We begin with a helical minibinder and its target, a DUF1893 domain-containing protein from Entotheonella.

The target: MNESTLTMLRDGVPIFTSYGNWLHPLFELEDYLAEHPVQPEHLVLQDKIIGKAAALLINRLEFRTVKVGILSRPGEVVLKSHGIDYTYGQIVTWQDTYRKLALNYDRLPEIRKGGHV

The starting design: MSFSSEEIEIAYEVLQVVFDEIVSFSKSDKRRTVSAFEAGLNDDEKGLEGFRKIAEENGKGFLYEFLKNPVVLAVLKRYHPRLMRFLRDLVN

Computed backbone of the complex, before any changes:
């Protein structure tokens, strides 16, 4: 069973939910906001993981309240500098992010040598 | 080319780090990155070489090593239009 990665709430009630990864849920949300007359500054955004790029996009979408699962330090800097109210379950440094990525990257096999497909 | 869901999840994590660094580049280098990625739509080597130069100029050559992975590159290409729109918006 997959859990949502991003949820937008009005008065505690989800009105938008995504199960995508990385920036994709925010791209979907951008499209939703263009089509629906809601005011993001009065809503709460829940996001599983926020890094610097996601935080920049969240600010551009005009959110003022976010609840984060895992927040990177560079993401926190962006949220603070734009006056966005936030909470988080876990905060990680750049070094922690890089170490985790290096371990996961080593699990990516080179899919093809020889160049077809 | 078929990739497992685990491979794609790892590629998303890699792209998160890569783009978190790209958004810190100067506006000029962001524009150059968009140009390199657009060239890469039809010529992987040209696009990757363009990005390698930018990453090395910013002291972050490891970004090129991550991005040249075939799984990572395939995921990047899947979301190319929205990623380029996002980067262009950061330079306006």
């Amino acid at each position: 069973m997959n859990e949502s990665t991003l949820t937008m709430l009005r008065d505690g009630v989800p009105i938008f939910t995504s199960y995508g990864n990385w920036l994709h849920p925010l791209f979907e949300l951008e499209d939703y906001l263009a089509e629906h007359p809601v005011q993001p500054e009065h809503l709460v955004l829940q996001d599983k993981i926020i890094g610097k790029a996601a935080a920049l996009l969240i600010n551009r979408l005009e959110f003022r309240t976010v609840k984060v699962g895992i927040l990177s330090r560079p993401g926190e800097v962006v949220l603070k500098s734009h006056g966005i109210d936030y909470t988080y379950g876990q905060i990680v440094t750049w070094q922690d992010t890089y170490r985790k990525l290096a371990l996961n990257y080593d699990r990516l096999p080179e899919i093809r040598k020889g160049g077809h497909v | 080319m078929s990739f497992s869901s685990e491979e794609i999840e790892i590629a998303y994590e890699v792209l998160q780090v890569v783009f978190d660094e790209i958004v810190s580049f100067s506006k000029s280098d962001k524009r150059r990155t968009v140009s390199a990625f657009e060239a890469g739509l039809n010529d992987d080597e040209k696009g990757l070489e363009g990005f390698r130069k930018i990453a090395e100029e910013n002291g972050k050559g490891f970004l090129y090593e991550f991005l040249k992975n075939p799984v990572v590159l395939a995921v990047l290409k899947r979301y190319h239009p929205r990623l380029m729109r996002f980067l262009r918006d950061l330079v306006n």

The binder rests mainly on its first and fifth helices. The first runs past the target's Leu108, Leu101, Trp22 and Lys52; the fifth covers the target's Phe27 and reaches Glu30 and Asp31. Every structure and binding effect here is computed, with nothing measured. Each mutant is built on the best design so far, the incumbent.

## Mutant 1

With I10D+L15F+R82F included, the binder is predicted to underperform the incumbent badly. No reliable pose emerges. Originally, binder Ile10 touches target Asn104 and Leu108, binder Leu15 touches target Trp22, and binder Arg82 pairs with target Glu30 and Asp31. Putting charge beside leucine and removing salt bridges could both hurt.

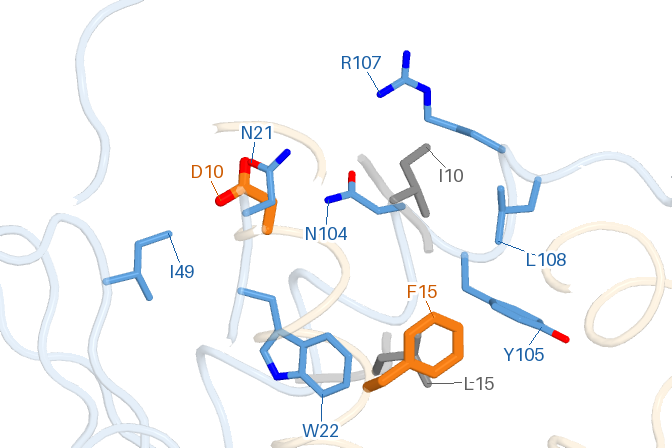
I10D and L15F, overlaid on the earlier pose near target Trp22 and Leu108, with old side chains gray, new ones orange and target residues blue. These views use one predicted model apiece and draw its polar contacts as dashes; the text follows the consensus of the predictions, so the two can differ.

## Mutant 2

After M1F+Y12I+L83M, the binder is expected to hold on more loosely than the incumbent. Its first residue loses target Arg112. Binder Ile12 retains target Asn21 and Trp22, while binder Met83 adds target Leu23 to Trp22 and Phe27. These contacts don't clearly explain the decline.

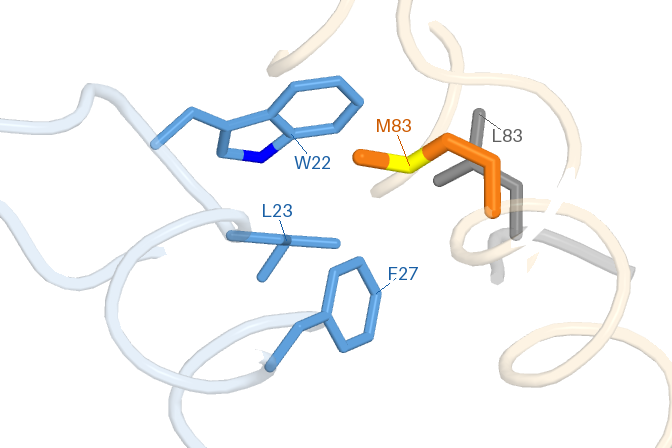
L83M beside target Trp22, Leu23 and Phe27.

## Mutant 3

Computationally, E13D+L15N+R82H compares unfavorably with the incumbent. The pose changes. Binder position 13 trades a hydrogen bond to target Asn104 for a salt bridge to Lys48. Polar Asn15 leaves the target's Trp22, and the shorter His82 finds no lasting partner.

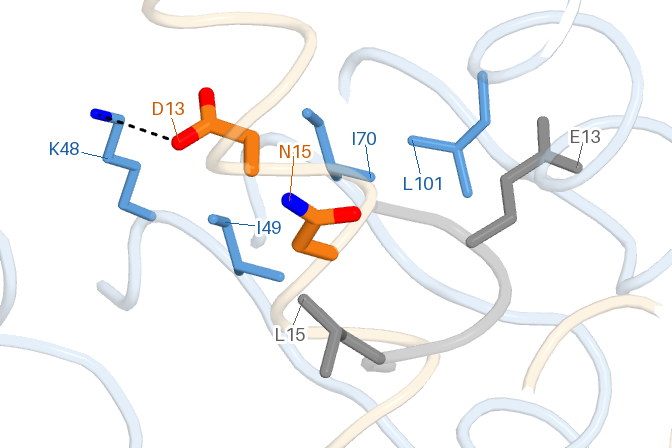
E13D and L15N near target Lys48, Ile49 and Leu101, with the old binder overlaid on the new pose.

## Mutant 4

The predicted interface for E13K+A39S+F66M is better than the incumbent's. Binder Lys13 gives up the hydrogen bond to target Asn104, and Ser39, like the alanine, makes no stable contact. Binder Met66 keeps target Leu101 and Tyr105 but drops Tyr98. The contacts leave the gain unexplained; all three edits carry forward.

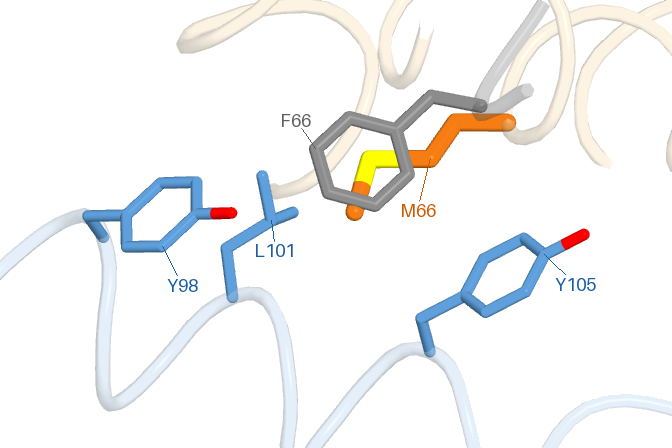
F66M beside target Tyr98, Leu101 and Tyr105.

## Mutant 5

F86Y likely disfavors complex formation, and strongly. Binder Phe86 lies against target Ala53 and Leu57; tyrosine keeps Leu57 and hydrogen-bonds to the Ala53 backbone. Elsewhere, binder Ile10 and Asp89 lose packing. A new hydrogen bond evidently guarantees nothing.

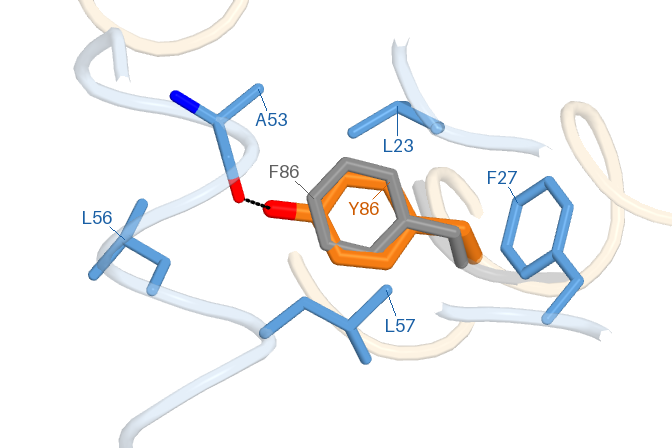
F86Y near target Phe27, Ala53 and Leu57.

## Mutant 6

Judged against the incumbent, D20F has a far looser predicted hold. No convincing pose remains. Binder Asp20 sits against target Gly51 and Lys52, hydrogen-bonding to the backbone of Lys52 and Ala53. Phenylalanine cannot accept those bonds and may be too bulky.

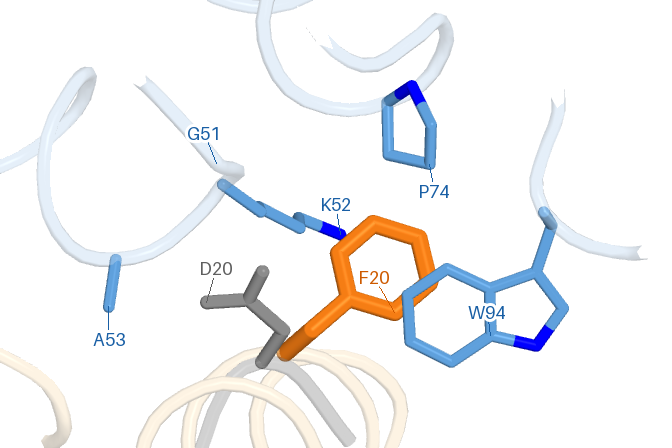
D20F overlaid on the earlier pose near target Gly51, Lys52 and Ala53.

## Mutant 7

With L76F+H80F+F86Y included, the binder should outbind the incumbent, by prediction. Binder Tyr86 again bonds to the backbone of target Ala53, but now packs against Phe27 and Ala53 as well as Leu57. Neither new phenylalanine settles on the target. Since F86Y alone fares badly, one or both presumably help, perhaps by repositioning the fifth helix. All three edits stay.

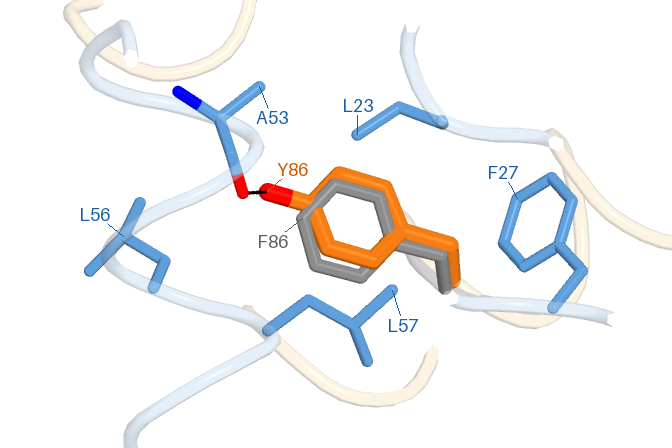
F86Y among target Phe27, Ala53 and Leu57.

## Mutant 8

After R82H+Y86K+L90R, the modelled binder holds on far more loosely than the incumbent. It has no dependable pose. The edits remove binder Arg82's salt bridges and put charges where binder Tyr86 and Leu90 meet target Leu57 and Leu56, probably a poor match for that greasy surface.

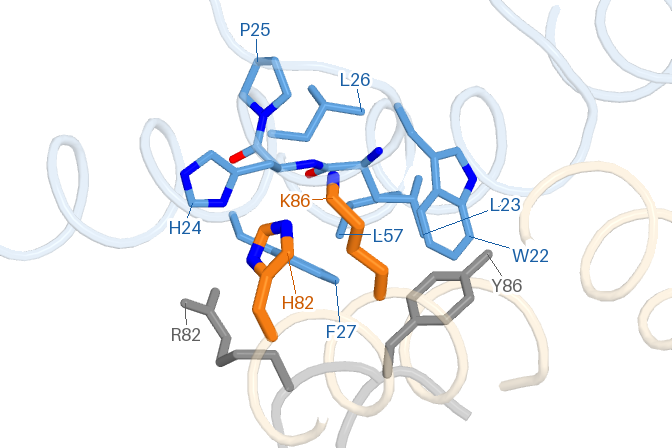
Y86K and R82H overlaid on the earlier pose near target Phe27 and Leu57.

## Mutant 9

Computationally, Y79T+R82M+L83F compares very unfavorably with the incumbent. Binder Thr79 still touches target His24, while Phe83 keeps target Trp22 but loses Phe27. Binder Met82 packs on target His24 and Phe27, yet forfeits the salt bridges and the bond to Phe27's backbone. Packing may be a poor substitute there.

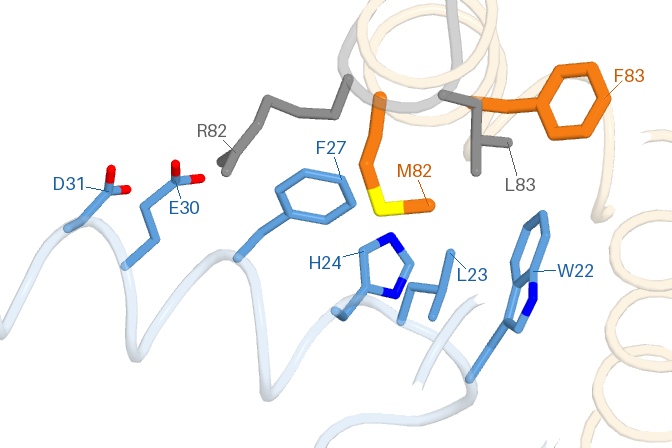
R82M and L83F near target Trp22, Phe27, Glu30 and Asp31.

## Mutant 10

The predicted interface for I10V+Y12Q+Q16L is much worse than the incumbent's. No trustworthy pose appears. In the incumbent, binder Tyr12 and Gln16 both touch target Trp22, and Ile10 reaches target Asn104, Arg107 and Leu108. Disturbing both patches may be too much.

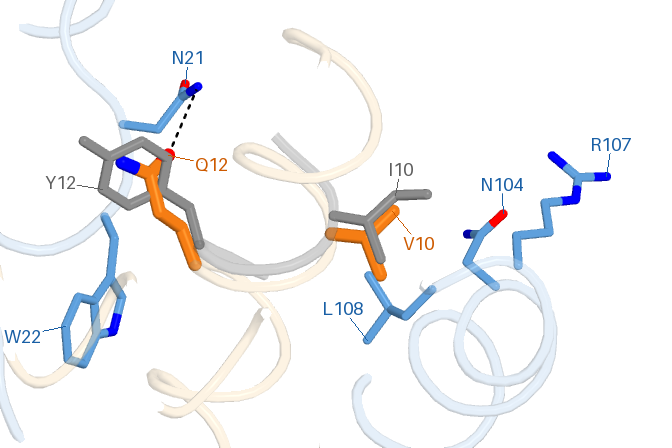
I10V and Y12Q near target Asn21, Trp22 and Leu108.

## Mutant 11

F3M+V23A+L83I likely disfavors complex formation heavily. The pose becomes uncertain. Binder Phe3 has no regular partner, but Val23 covers target Lys52, Ala53 and Leu56, and Leu83 meets target Trp22 and Phe27. Shrinking one and changing the other's branching could spoil the fit.

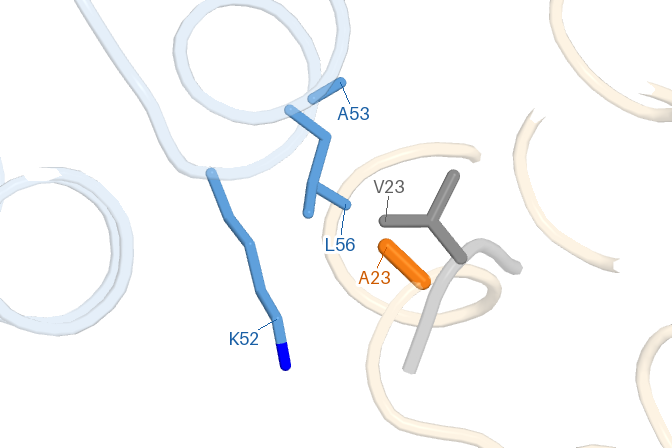
V23A near target Lys52, Ala53 and Leu56.

## Mutant 12

Judged against the incumbent, I10V+V17Y+P70F has a looser computed grip. Binder Val10 loses target Arg107. Binder Tyr17 adds target Trp94 to Tyr98 and Leu101, and Phe70 newly reaches target Ile111. The added aromatic contacts bring no net benefit.

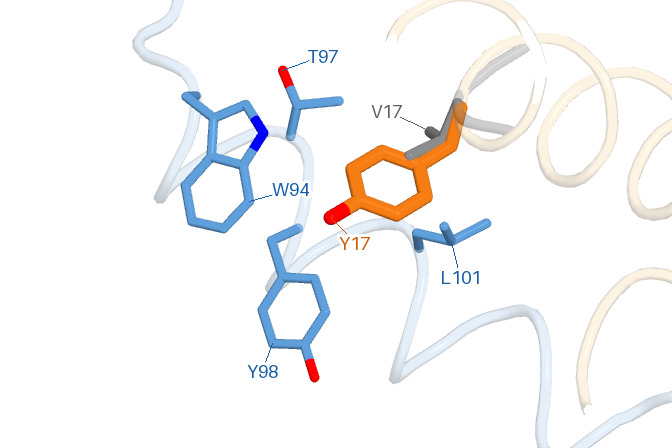
V17Y near target Trp94, Tyr98 and Leu101.

## Mutant 13

With F3I+D20A+N69H included, the binder is expected to underperform the incumbent. Binder position 3 remains off the interface, and His69 gains a bond to target Pro109's backbone. Binder Ala20, however, only grazes target Lys52. Losing the aspartate's backbone bonds is a plausible cost, as with D20F.

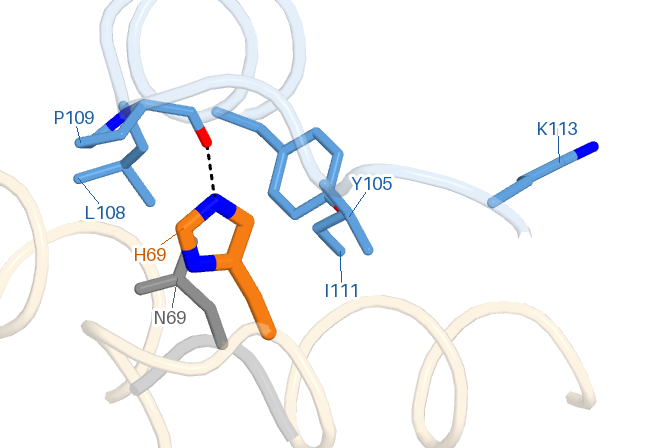
N69H near target Tyr105, Leu108 and Pro109.

## Mutant 14

After E6F+Q16R+D20K, the predicted hold is much looser than the incumbent's. No credible pose survives. Binder Glu6's salt bridge to target Arg107 is removed, and Gln16 becomes charged beside target Trp22. Binder Lys20 cannot replace aspartate's bonds and might repel target Lys52.

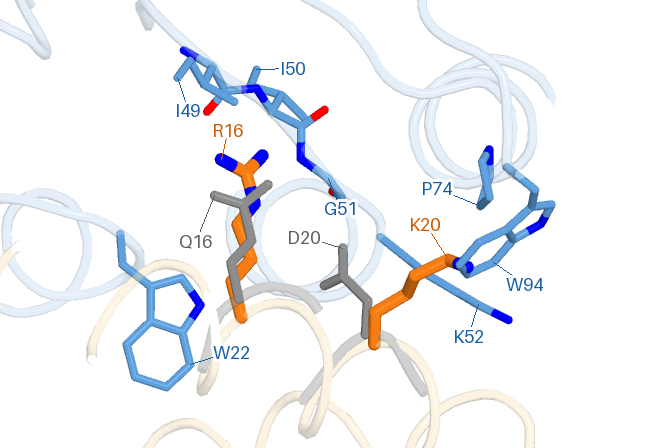
D20K and Q16R overlaid on the earlier pose near target Trp22 and Lys52.

## Mutant 15

Computationally, T33V compares favorably with the incumbent. Neither side chain, in the binder's second helix, makes steady target contact. Binder Phe19 gains target Leu23 and Ala53, and Tyr79 gains target Trp22, while binder Val23 and Asn69 shed contacts. The effect looks indirect, perhaps through the binder's own packing. The edit is kept.

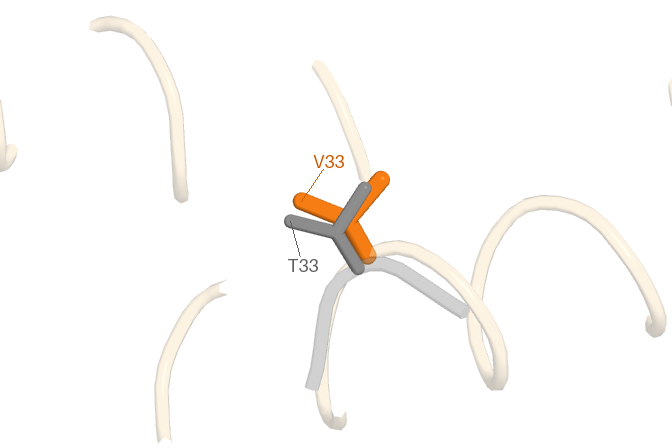
T33V, with no target residue near enough to draw.

## Mutant 16

The predicted interface for E6Q+I10G+Y86D is far worse than the incumbent's. It lacks a reliable pose. The edits remove the charge facing target Arg107, strip the side chain touching Leu108, and put an acid where tyrosine meets target Ala53 and Leu57. Any could contribute.

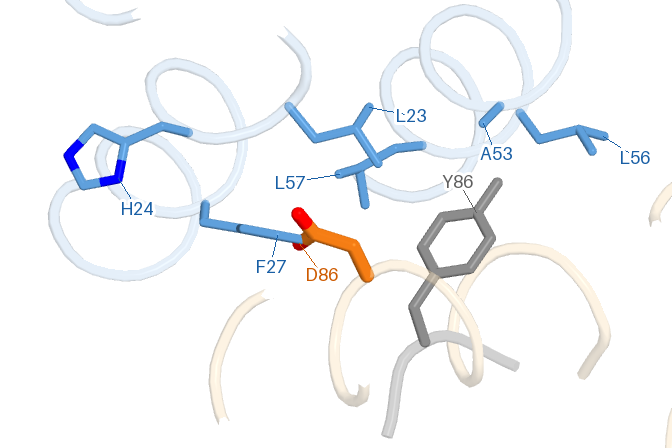
Y86D overlaid on the earlier pose near target Ala53 and Leu57.

## What the target asks for

The best design overall is mutant 15, carrying E13K+T33V+A39S+F66M+L76F+H80F+F86Y. Its interface is confidently modelled, and its predicted binding is far better than the start's.

The final design: MSFSSEEIEIAYKVLQVVFDEIVSFSKSDKRRVVSAFESGLNDDEKGLEGFRKIAEENGKGFLYEMLKNPVVLAVFKRYFPRLMRYLRDLVN

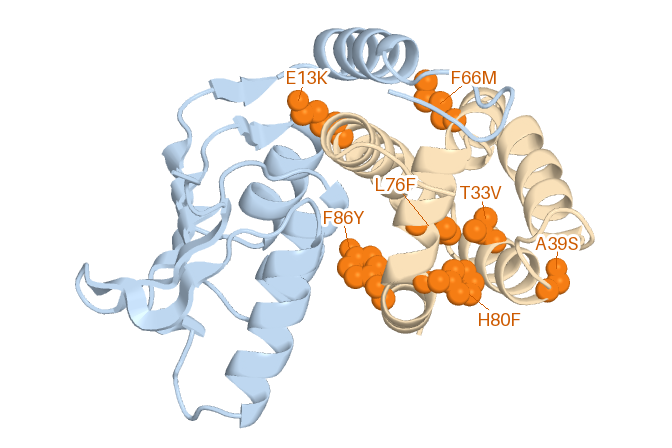
The final complex, with the target pale blue, the binder pale orange and side chains changed from the start as orange spheres.

The predictions favor a short acid, Asp20, bonded to the backbone of target Lys52 and Ala53; this anchor is supported by a single-edit test. On combined edits alone, they also favor binder Arg82 facing target Glu30 and Asp31, and binder Glu6 facing target Arg107.

Between these anchors, they favor largely nonpolar packing. Binder Tyr12, Leu15, Phe19 and Leu83 surround target Trp22; binder Val14, Val17, Phe62 and Met66 cover target Leu101; and binder Ile10 meets target Leu108. Binder position 86 suits an aromatic ring against target Leu57, with tyrosine favored only once L76F+H80F accompanies it. Positions away from the interface deserve attention too, as Val33 shows.

The predictions discourage replacing the charged anchors, putting charges on the leucine-rich patches, and assuming that an extra contact means a better binder.